Scientist: The FimD/PapC C-terminal domain-containing protein from Enterobacterales presents a site where oily side chains lie among charges and exposed backbone. How can an antibody cover it without stranding polar groups away from water?

The target is MPDNAEAVQSTQYATLTEGAIGYRKFNVIEGQKILATITLADNSYPPFGASVTNKSNKEVGIVSDKGFVYLAGINPLESLDVLWGDDTRCHIQLPEKIDGTMANVMLLPCK

The starting antibody Fv is VH: EVQLVESGGGLVQPGGSLRLSCAASGYTFSREVIHWVRQAPGKGLEWIGGINFKIGHTIFSPKFKGRFTISADTSKNTAYLQMNSLRAEDTAVYYCARLQSGGGAPYWGQGTLVTVSS VL: DIQMTQSPSSLSASVGDRVTITCRASSSIGDWALHWYQQKPGKAPKLLIYSASKLHSGVPSRFSGSRSGTDFTLTISSLQPEDFATYYCQQYTSRVTFGQGTKVEIK

Co-folded model of the target and the binder:
């Protein structure tokens, strides 16, 4: 079972703004990074600033305008939660192949 | 207790520029979205835009994009509204608020008045 | 962009009256996106109702919110002297839009 991928570069967004706990976090981060657009069932987007967390309650991304998000520290087949207003609103089921880039942003339905 | 305090309002001539500040006390803004809302005298509430402190990204009403910019200094727990090329119709009280789509805005500053008059 | 059409623009009412204010969304939005505010002259808006129907802490129970389709309604069941103010709805799905406001005045 793979537990890491090209994960080290996935943190430049989140770790630069909050600072990681301890030096080790900046150098060893498991999981992958992707660029994605999150959509809701009605084809709208989560609101600006919505949080994306994994099942361990670690924030893996923050939604920007029009559902755009940089996700870091994620793994294939993982389930993610999307939250705003202190409530979990929907879930994302990650596929086996995670490959969103700037040239080919991954579309992630949130159900 | 959370407080939001706007400052930097005043009288300015048309075509001028002004920077407003929104300082938080009693809470760190690092995970919050702060929005700017204005109200012209006798008129309704008008949303300008917002910023997420953690990622530094902004969102704007199309009406204000280009003339107004929003920024933040997380070390000072402060958001800024830079207003350029001001016109008489920009005369308003400017509020900052912590808006959350699922929770509304329970916290507002008391506002700062900007008057654009020749 | 989602427009919020608020009605009426003003109304006159007496203490004890039931007051109803409506905001219509130009397209379907979730309850979580719709909020109501009260504003008195010279003061910042105060949150009354969030997520269409949830009462903000400290707000009297005479205030309630509901939805039918794209119409969202704020109701004041028995108007009190302190309720004479201007009321706004606000949507926040991606960008923010306020209704135009409803001024509630003494008859």
């Amino acid at each position: 079972m793979p537990d890491n991928a090209e994960a080290v570069q996935s943190t430049q967004y989140a770790t630069l703004t909050e600072g990681a706990i301890g030096y080790r976090k900046f150098n060893v981060i498991e999981g992958q990074k992707i660029l994605a657009t999150i959509t809701l069932a009605d084809n709208s987007y989560p609101p600006f600033g919505a949080s994306v967390t994994n099942k361990s309650n670690k924030e893996v991304g923050i939604v920007s305008d029009k559902g755009f998000v940089y996700l870091a520290g994620i793994n294939p087949l993982e389930s993610l939660d999307v939250l705003w207003g202190d409530d979990t609103r929907c879930h994302i089921q990650l596929p086996e192949k995670i490959d969103g880039t700037m040239a080919n942003v991954m579309l992630l339905p949130c159900k | 207790e959370v407080q939001l305090v706007e400052s930097g309002g005043g009288l300015v001539q048309p075509g001028g520029s002004l920077r407003l500040s929104c300082a938080a006390s009693g809470y760190t803004f690092s995970r919050e979205v702060i929005h700017w809302v204005r109200q012209a005298p006798g008129k309704g509430l008008e949303w300008i835009g917002g910023i997420n402190f953690k990622i530094g990204h902004t969102i704007f009403s199309p009406k204000f994009k280009g003339r107004f910019t929003i920024s933040a200094d997380t070390s000072k727990n402060t958001a800024y509204l830079q207003m350029n090329s001001l016109r008489a119709e920009d005369t308003a009280v400017y509020y900052c608020a912590r808006l959350q789509s699922g929770g509304g805005a329970p916290y507002w500053g008391q506002g700062t008045l900007v008057t654009v008059s020749s | 962009d989602i427009q919020m059409t608020q009605s009426p623009s003003s109304l006159s009412a007496s203490v004890g009256d039931r007051v109803t204010i409506t905001c219509r969304a130009s397209s379907s939005i979730g309850d979580w996106a719709l909020h109501w505010y009260q504003q008195k002259p010279g003061k910042a808006p105060k949150l009354l109702i969030y997520s269409a129907s949830k009462l903000h802490s400290g707000v009297p129970s005479r205030f309630s919110g509901s939805r039918s389709g794209t119409d969202f309604t704020l109701t004041i069941s028995s108007l009190q002297p302190e309720d004479f103010a201007t009321y706004y709805c606000q949507q926040y799905t991606s960008r923010v839009t306020f209704g135009q406001g409803t001024k509630v005045e003494i008859k």

Colleague: Every structure and binding effect here is a computer prediction, not a measurement. Numbering is sequential along each chain. Antibody residues are marked heavy or light; all others are the target's.

Scientist: Heavy Gly50, in CDR-H2, grazes Phe48. What does heavy Gly50 to Trp do?

Colleague: It is predicted to diminish binding sharply. No reliable pose emerges, perhaps because there is no room for an indole.

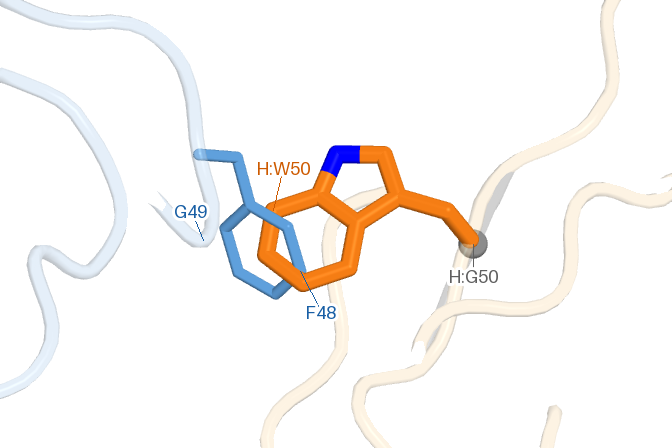
Heavy Gly50 to Trp, overlaid on the earlier pose, with the old residue gray, the new orange, and target Phe48 and Gly49 blue. Throughout, dashed lines are the polar contacts of just the one model drawn; the discussion ignores those that don't recur across predictions.

Scientist: And heavy Asn52 to Leu with heavy His57 to Leu? The asparagine rests on Phe48; the histidine hydrogen-bonds to Ser64.

Colleague: The pair is computed to be favorable and becomes the working design. In a shifted pose, both leucines meet Phe48, the first also touching Ile62 and the second Ser64. Heavy Arg31 gains a salt bridge to Glu59, and light Ser94 gains hydrogen bonds. Burying the phenyl ring probably helps, though neither substitution is isolated.

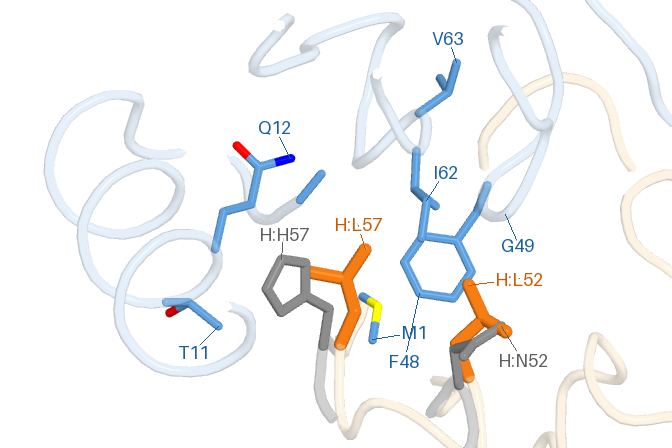
Heavy Asn52 to Leu and His57 to Leu near target Phe48 and Ile62, overlaid on the new pose.

Scientist: Light Ser28, in CDR-L1, skims Asp42 and Ser44. What about light Ser28 to Thr?

Colleague: Predicted binding is essentially unchanged, so serine stays. Threonine leans on Asp42, apparently too peripheral a contact to matter.

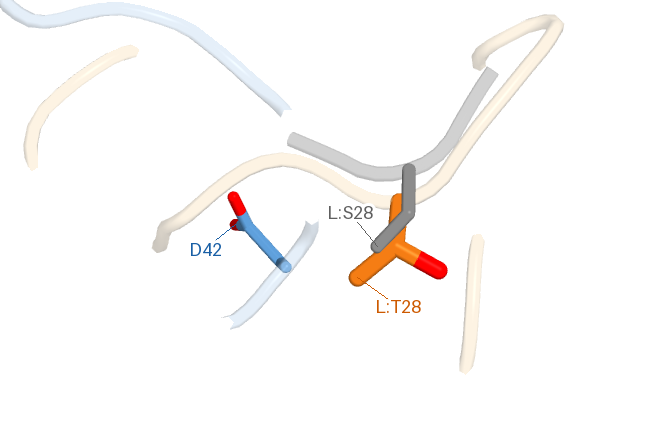
Light Ser28 to Thr beside target Asp42.

Scientist: Take heavy Ser101 to Tyr with light Thr93 to Ile. That CDR-H3 serine hydrogen-bonds to the backbone of Phe48 and Ala50; the CDR-L3 threonine brushes Tyr45 through Phe48.

Colleague: This variant is computed to be strongly unfavorable. The pose moves, isoleucine meets Ser44 and Tyr45, and tyrosine hardly reaches Gly85. Losing the serine's bonds may contribute.

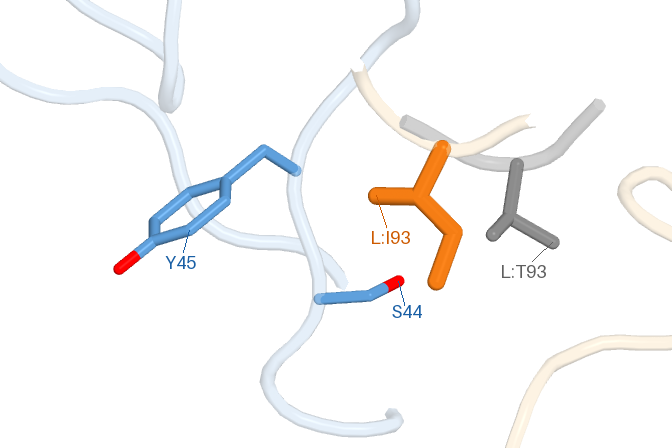
Light Thr93 to Ile beside target Ser44 and Tyr45.

Scientist: Heavy Arg31, in CDR-H1, pairs with Glu59. How does heavy Arg31 to Lys fare?

Colleague: It is computed to be about neutral, and arginine stays. Lysine keeps the salt bridge, suggesting either positive group serves.

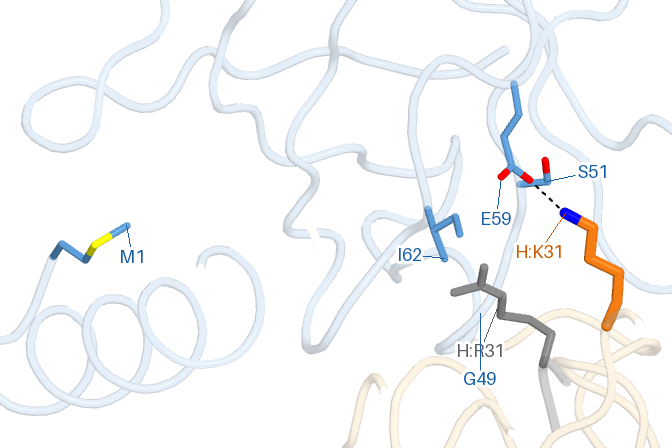
Heavy Arg31 to Lys near target Glu59 and Ile62.

Scientist: What about heavy Ser101 to Thr, at the serine bonded to Phe48 and Ala50?

Colleague: That is predicted to boost binding and is carried forward. The pose shifts, and threonine sits against Pro47 while its backbone bonds to Trp84. Heavy Gly102 and light Gly30 gain backbone bonds to Arg89 and Asp42, respectively. One extra methyl plausibly improves packing without crowding.

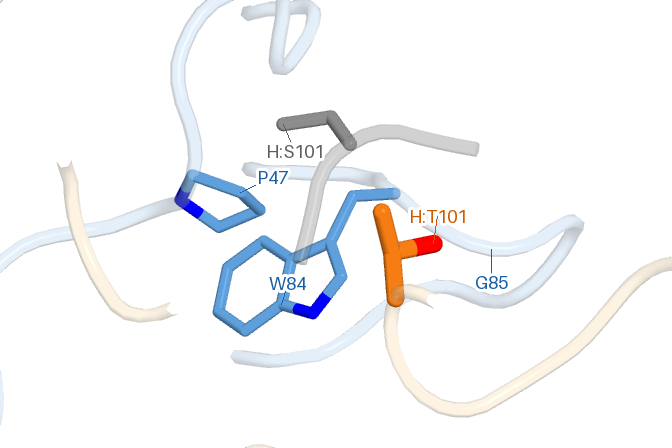
Heavy Ser101 to Thr near target Pro47 and Trp84, overlaid on the new pose.

Scientist: Heavy Lys54 has no lasting contact now. Does heavy Lys54 to Arg matter?

Colleague: Predicted binding hardly moves, so lysine remains. Arginine pairs with Glu59 and touches Ile62; the contacts don't explain why nothing is gained.

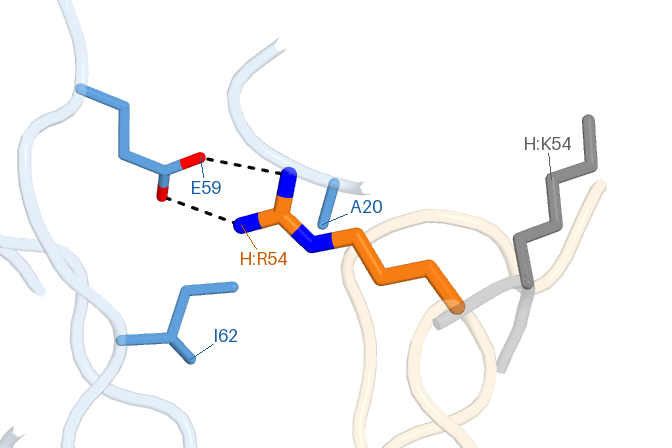
Heavy Lys54 to Arg near target Glu59 and Ile62.

Scientist: Consider heavy Arg31 to Asn with heavy Thr101 to Arg. The first position contacts Glu59, the second Pro47 and Trp84.

Colleague: Together they are predicted to diminish binding greatly. Asparagine hydrogen-bonds to Glu59 and the new arginine takes over the salt bridge, but the pose shifts and the bonds to Arg89 and Asp42 disappear. That rearrangement may outweigh the new contacts.

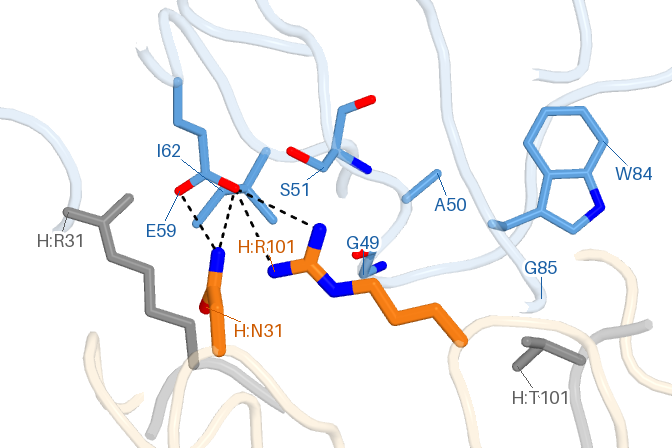
Heavy Arg31 to Asn and Thr101 to Arg near target Glu59 and Trp84, overlaid on the new pose.

Scientist: And heavy Val33 to Ser with heavy Gly104 to Ile? Valine lies against Phe48, while glycine skims Gly85 and Asp86.

Colleague: The combination is computed to be unfavorable. Serine scarcely reaches Phe48, and isoleucine finds no stable partner. Reduced nonpolar cover on the ring is one possible cause.

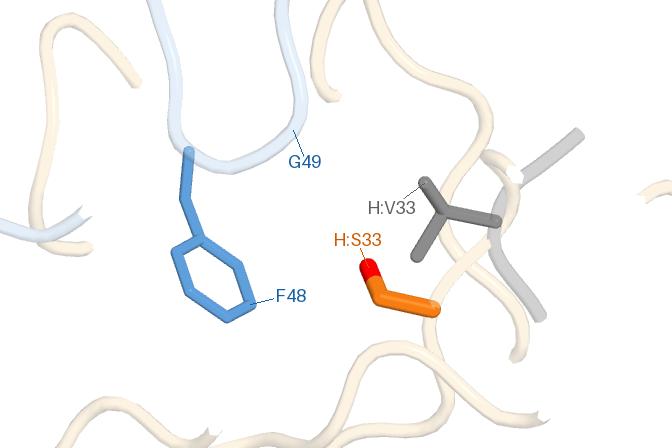
Heavy Val33 to Ser beside target Phe48 and Gly49.

Scientist: Light Ser94 touches Tyr45 and hydrogen-bonds to Asp65 and the backbone of Phe48 and Lys66. What does light Ser94 to Arg do?

Colleague: It is predicted to diminish binding. Arginine forms a salt bridge with Asp65 but lies against positive Lys66, so repulsion and lost hydrogen bonds probably outweigh the gain.

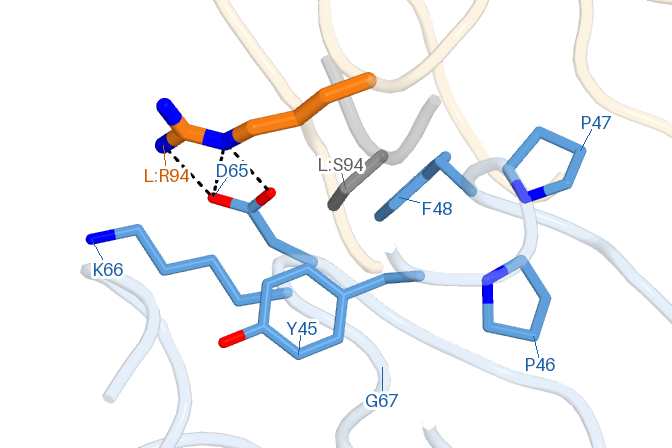
Light Ser94 to Arg near target Asp65 and Lys66.

Scientist: How about heavy Gly104 to Lys with light Arg95 to Lys? The glycine grazes Asp86; the arginine pairs with Asp65, close to Lys66.

Colleague: The computed effect is unfavorable. The lysines form salt bridges with Asp86 and Asp65, yet CDR-H3 loses contacts with Pro47 and Arg89. Disturbing that loop may be the cost.

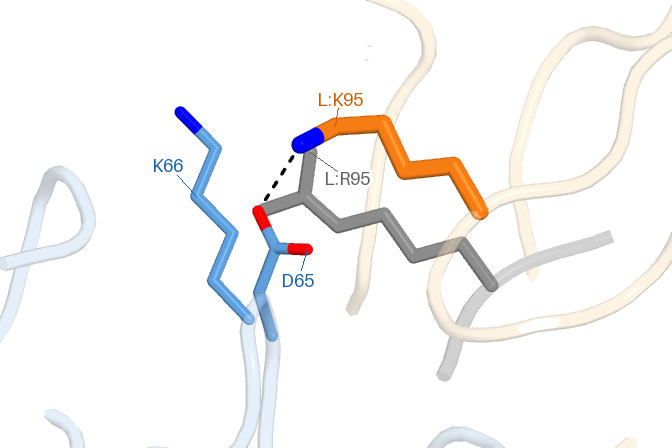
Light Arg95 to Lys beside target Asp65 and Lys66.

Scientist: Take heavy Gly102 to Ser with light Arg95 to Gly. The old residues bond to Arg89 and Asp65, respectively.

Colleague: Predicted binding stays level, and the working design stands. Both bonds vanish, while heavy Gln100 bonds to the Phe48 backbone and light Asp1 pairs with Lys66. Gains and losses may cancel.

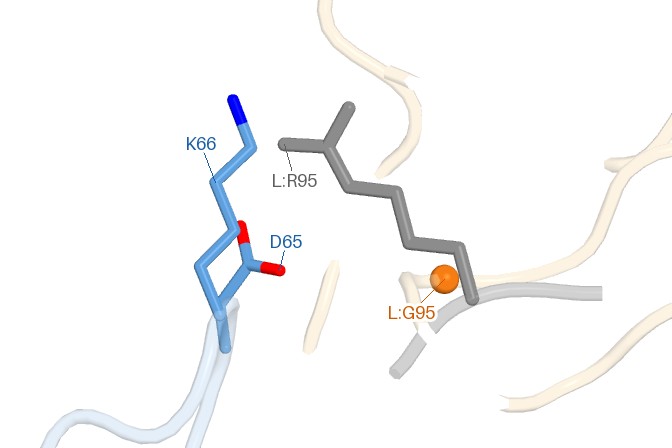
Light Arg95 to Gly beside target Asp65 and Lys66.

Scientist: What of heavy Ile55 to Gln with light Ser94 to Asp? Isoleucine touches Ala20 and Ile62, and serine bonds to Phe48, Asp65 and Lys66.

Colleague: This variant is predicted to diminish binding. Glutamine retains only Ile62, and aspartate sits near negative Asp65. Either lost packing or repulsion could be responsible.

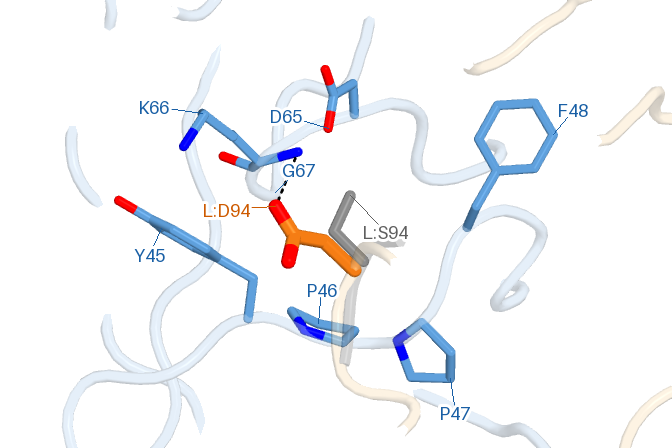
Light Ser94 to Asp near target Tyr45, Asp65 and Lys66.

Scientist: Heavy Thr101 contacts Pro47 and Trp84. What happens with heavy Thr101 to Trp?

Colleague: It is computed to be unfavorable. Tryptophan rests against both, but the backbone bond to Trp84 is gone. Bulk seems to suit this position poorly.

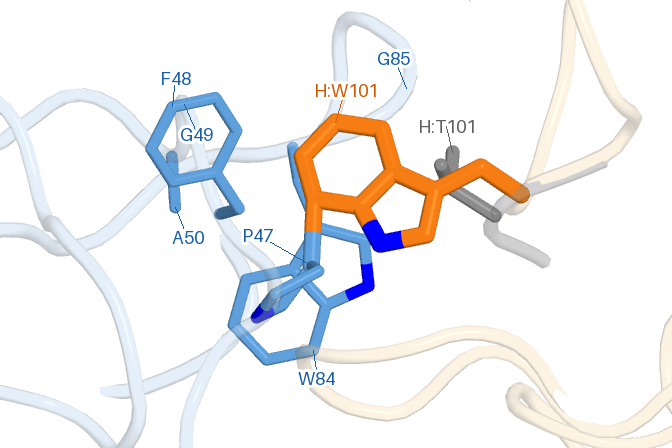
Heavy Thr101 to Trp near target Pro47 and Trp84.

Scientist: And light Thr93 to Leu with light Arg95 to Gln? Threonine touches Ser44, and arginine pairs with Asp65.

Colleague: These substitutions are predicted to diminish binding. Leucine keeps Ser44 and adds a backbone bond to Phe48, but glutamine only brushes Asp65. The missing salt bridge is a plausible contributor.

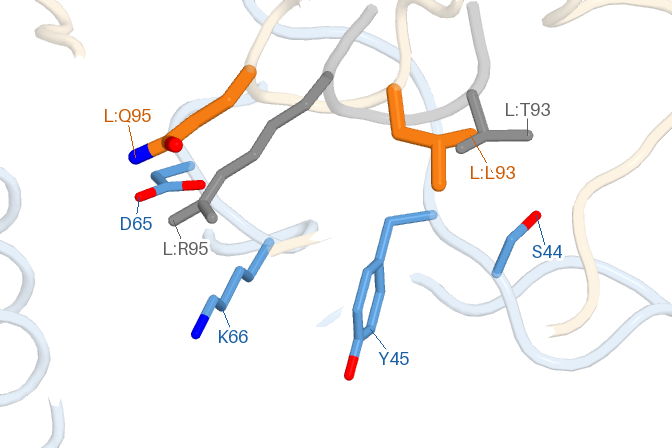
Light Thr93 to Leu and Arg95 to Gln near target Ser44 and Asp65.

Scientist: What about heavy Gly102 to Ser alone, where the backbone bonds to Arg89?

Colleague: It is predicted to boost binding and joins the working design. Serine merely grazes Gly85, so the benefit looks indirect: heavy Leu57 trades Tyr13 for Val8 and Thr11, and heavy Lys65 pairs with Asp3, although heavy Thr101 loses its contacts. This suggests that removing light Arg95 offsets the gain in the earlier pair.

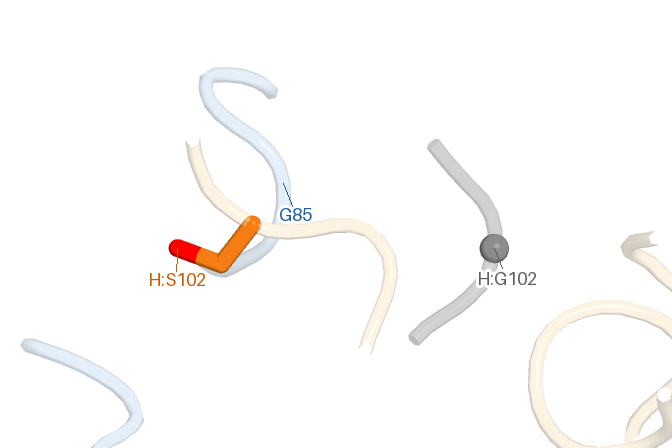
Heavy Gly102 to Ser near target Gly85, overlaid on the new pose.

Scientist: Heavy Arg31 now touches Ile62 as well as Glu59. How does heavy Arg31 to Val fare?

Colleague: It is computed to be highly unfavorable. Valine holds no lasting contact, and the pose shifts. Heavy Lys54 picks up Glu59, apparently a poor replacement for a charge in CDR-H1.

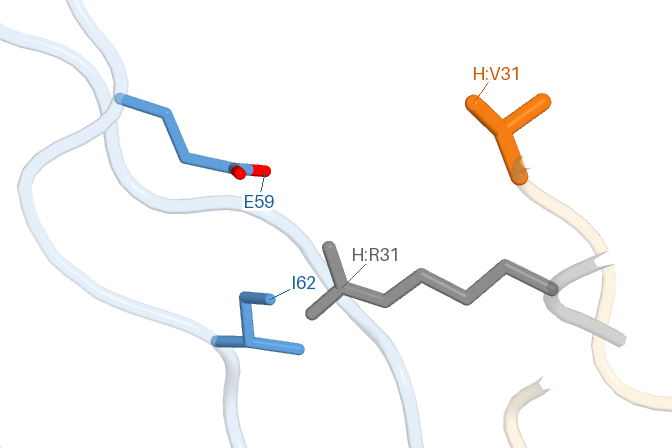
Heavy Arg31 to Val near target Glu59 and Ile62.

Scientist: And light Ser94 to Asn, where serine contacts Tyr45, Asp65 and Lys66?

Colleague: That is predicted to diminish binding steeply. Asparagine bonds to the backbone of Pro46, Ser64 and Lys66, but the Asp65 hydrogen bond goes, as do the bonds from heavy Gln100 and light Asp1. A larger group may distort this polar network.

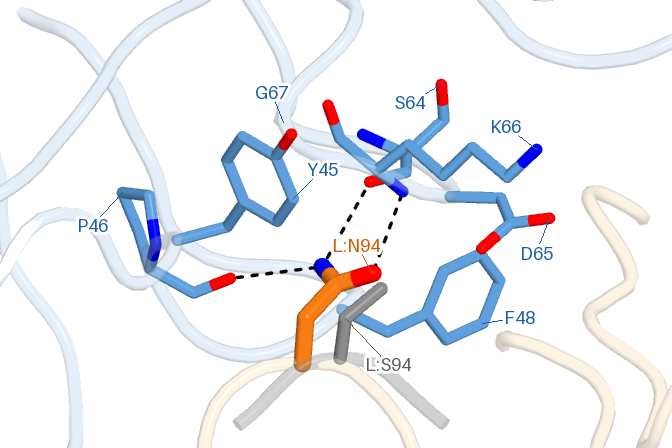
Light Ser94 to Asn near target Pro46, Ser64, Asp65 and Lys66.

Scientist: Which design comes out best?

Colleague: The one with heavy Asn52 to Leu, His57 to Leu, Ser101 to Thr and Gly102 to Ser. It is computed to be far more favorable than the start, with a confidently modelled interface.

Its sequence is VH: EVQLVESGGGLVQPGGSLRLSCAASGYTFSREVIHWVRQAPGKGLEWIGGILFKIGLTIFSPKFKGRFTISADTSKNTAYLQMNSLRAEDTAVYYCARLQTSGGAPYWGQGTLVTVSS VL: DIQMTQSPSSLSASVGDRVTITCRASSSIGDWALHWYQQKPGKAPKLLIYSASKLHSGVPSRFSGSRSGTDFTLTISSLQPEDFATYYCQQYTSRVTFGQGTKVEIK

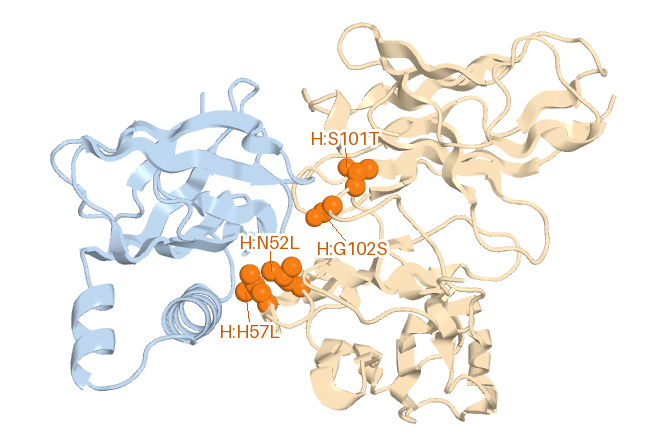
The final complex, with the target pale blue, the antibody pale orange and the substituted side chains as orange spheres.

Scientist: So what does this target want from a binder?

Colleague: The predictions favor nonpolar cover around Phe48 from heavy Val33, Leu52, Leu57 and Ile59, with heavy Ile55 on Ile62 and light Trp32 against Pro47 and Trp84. Around that core, they favor a positive side chain at heavy 31 for Glu59, serine at light 94 for Asp65 and the Lys66 backbone, and probably arginine at light 95. Small hydroxyl side chains suit CDR-H3: threonine at heavy 101 and serine at heavy 102. The predictions argue against bulk at heavy 50 or 101, an uncharged heavy 31, and larger or charged residues at light 94, even when these offer new bonds.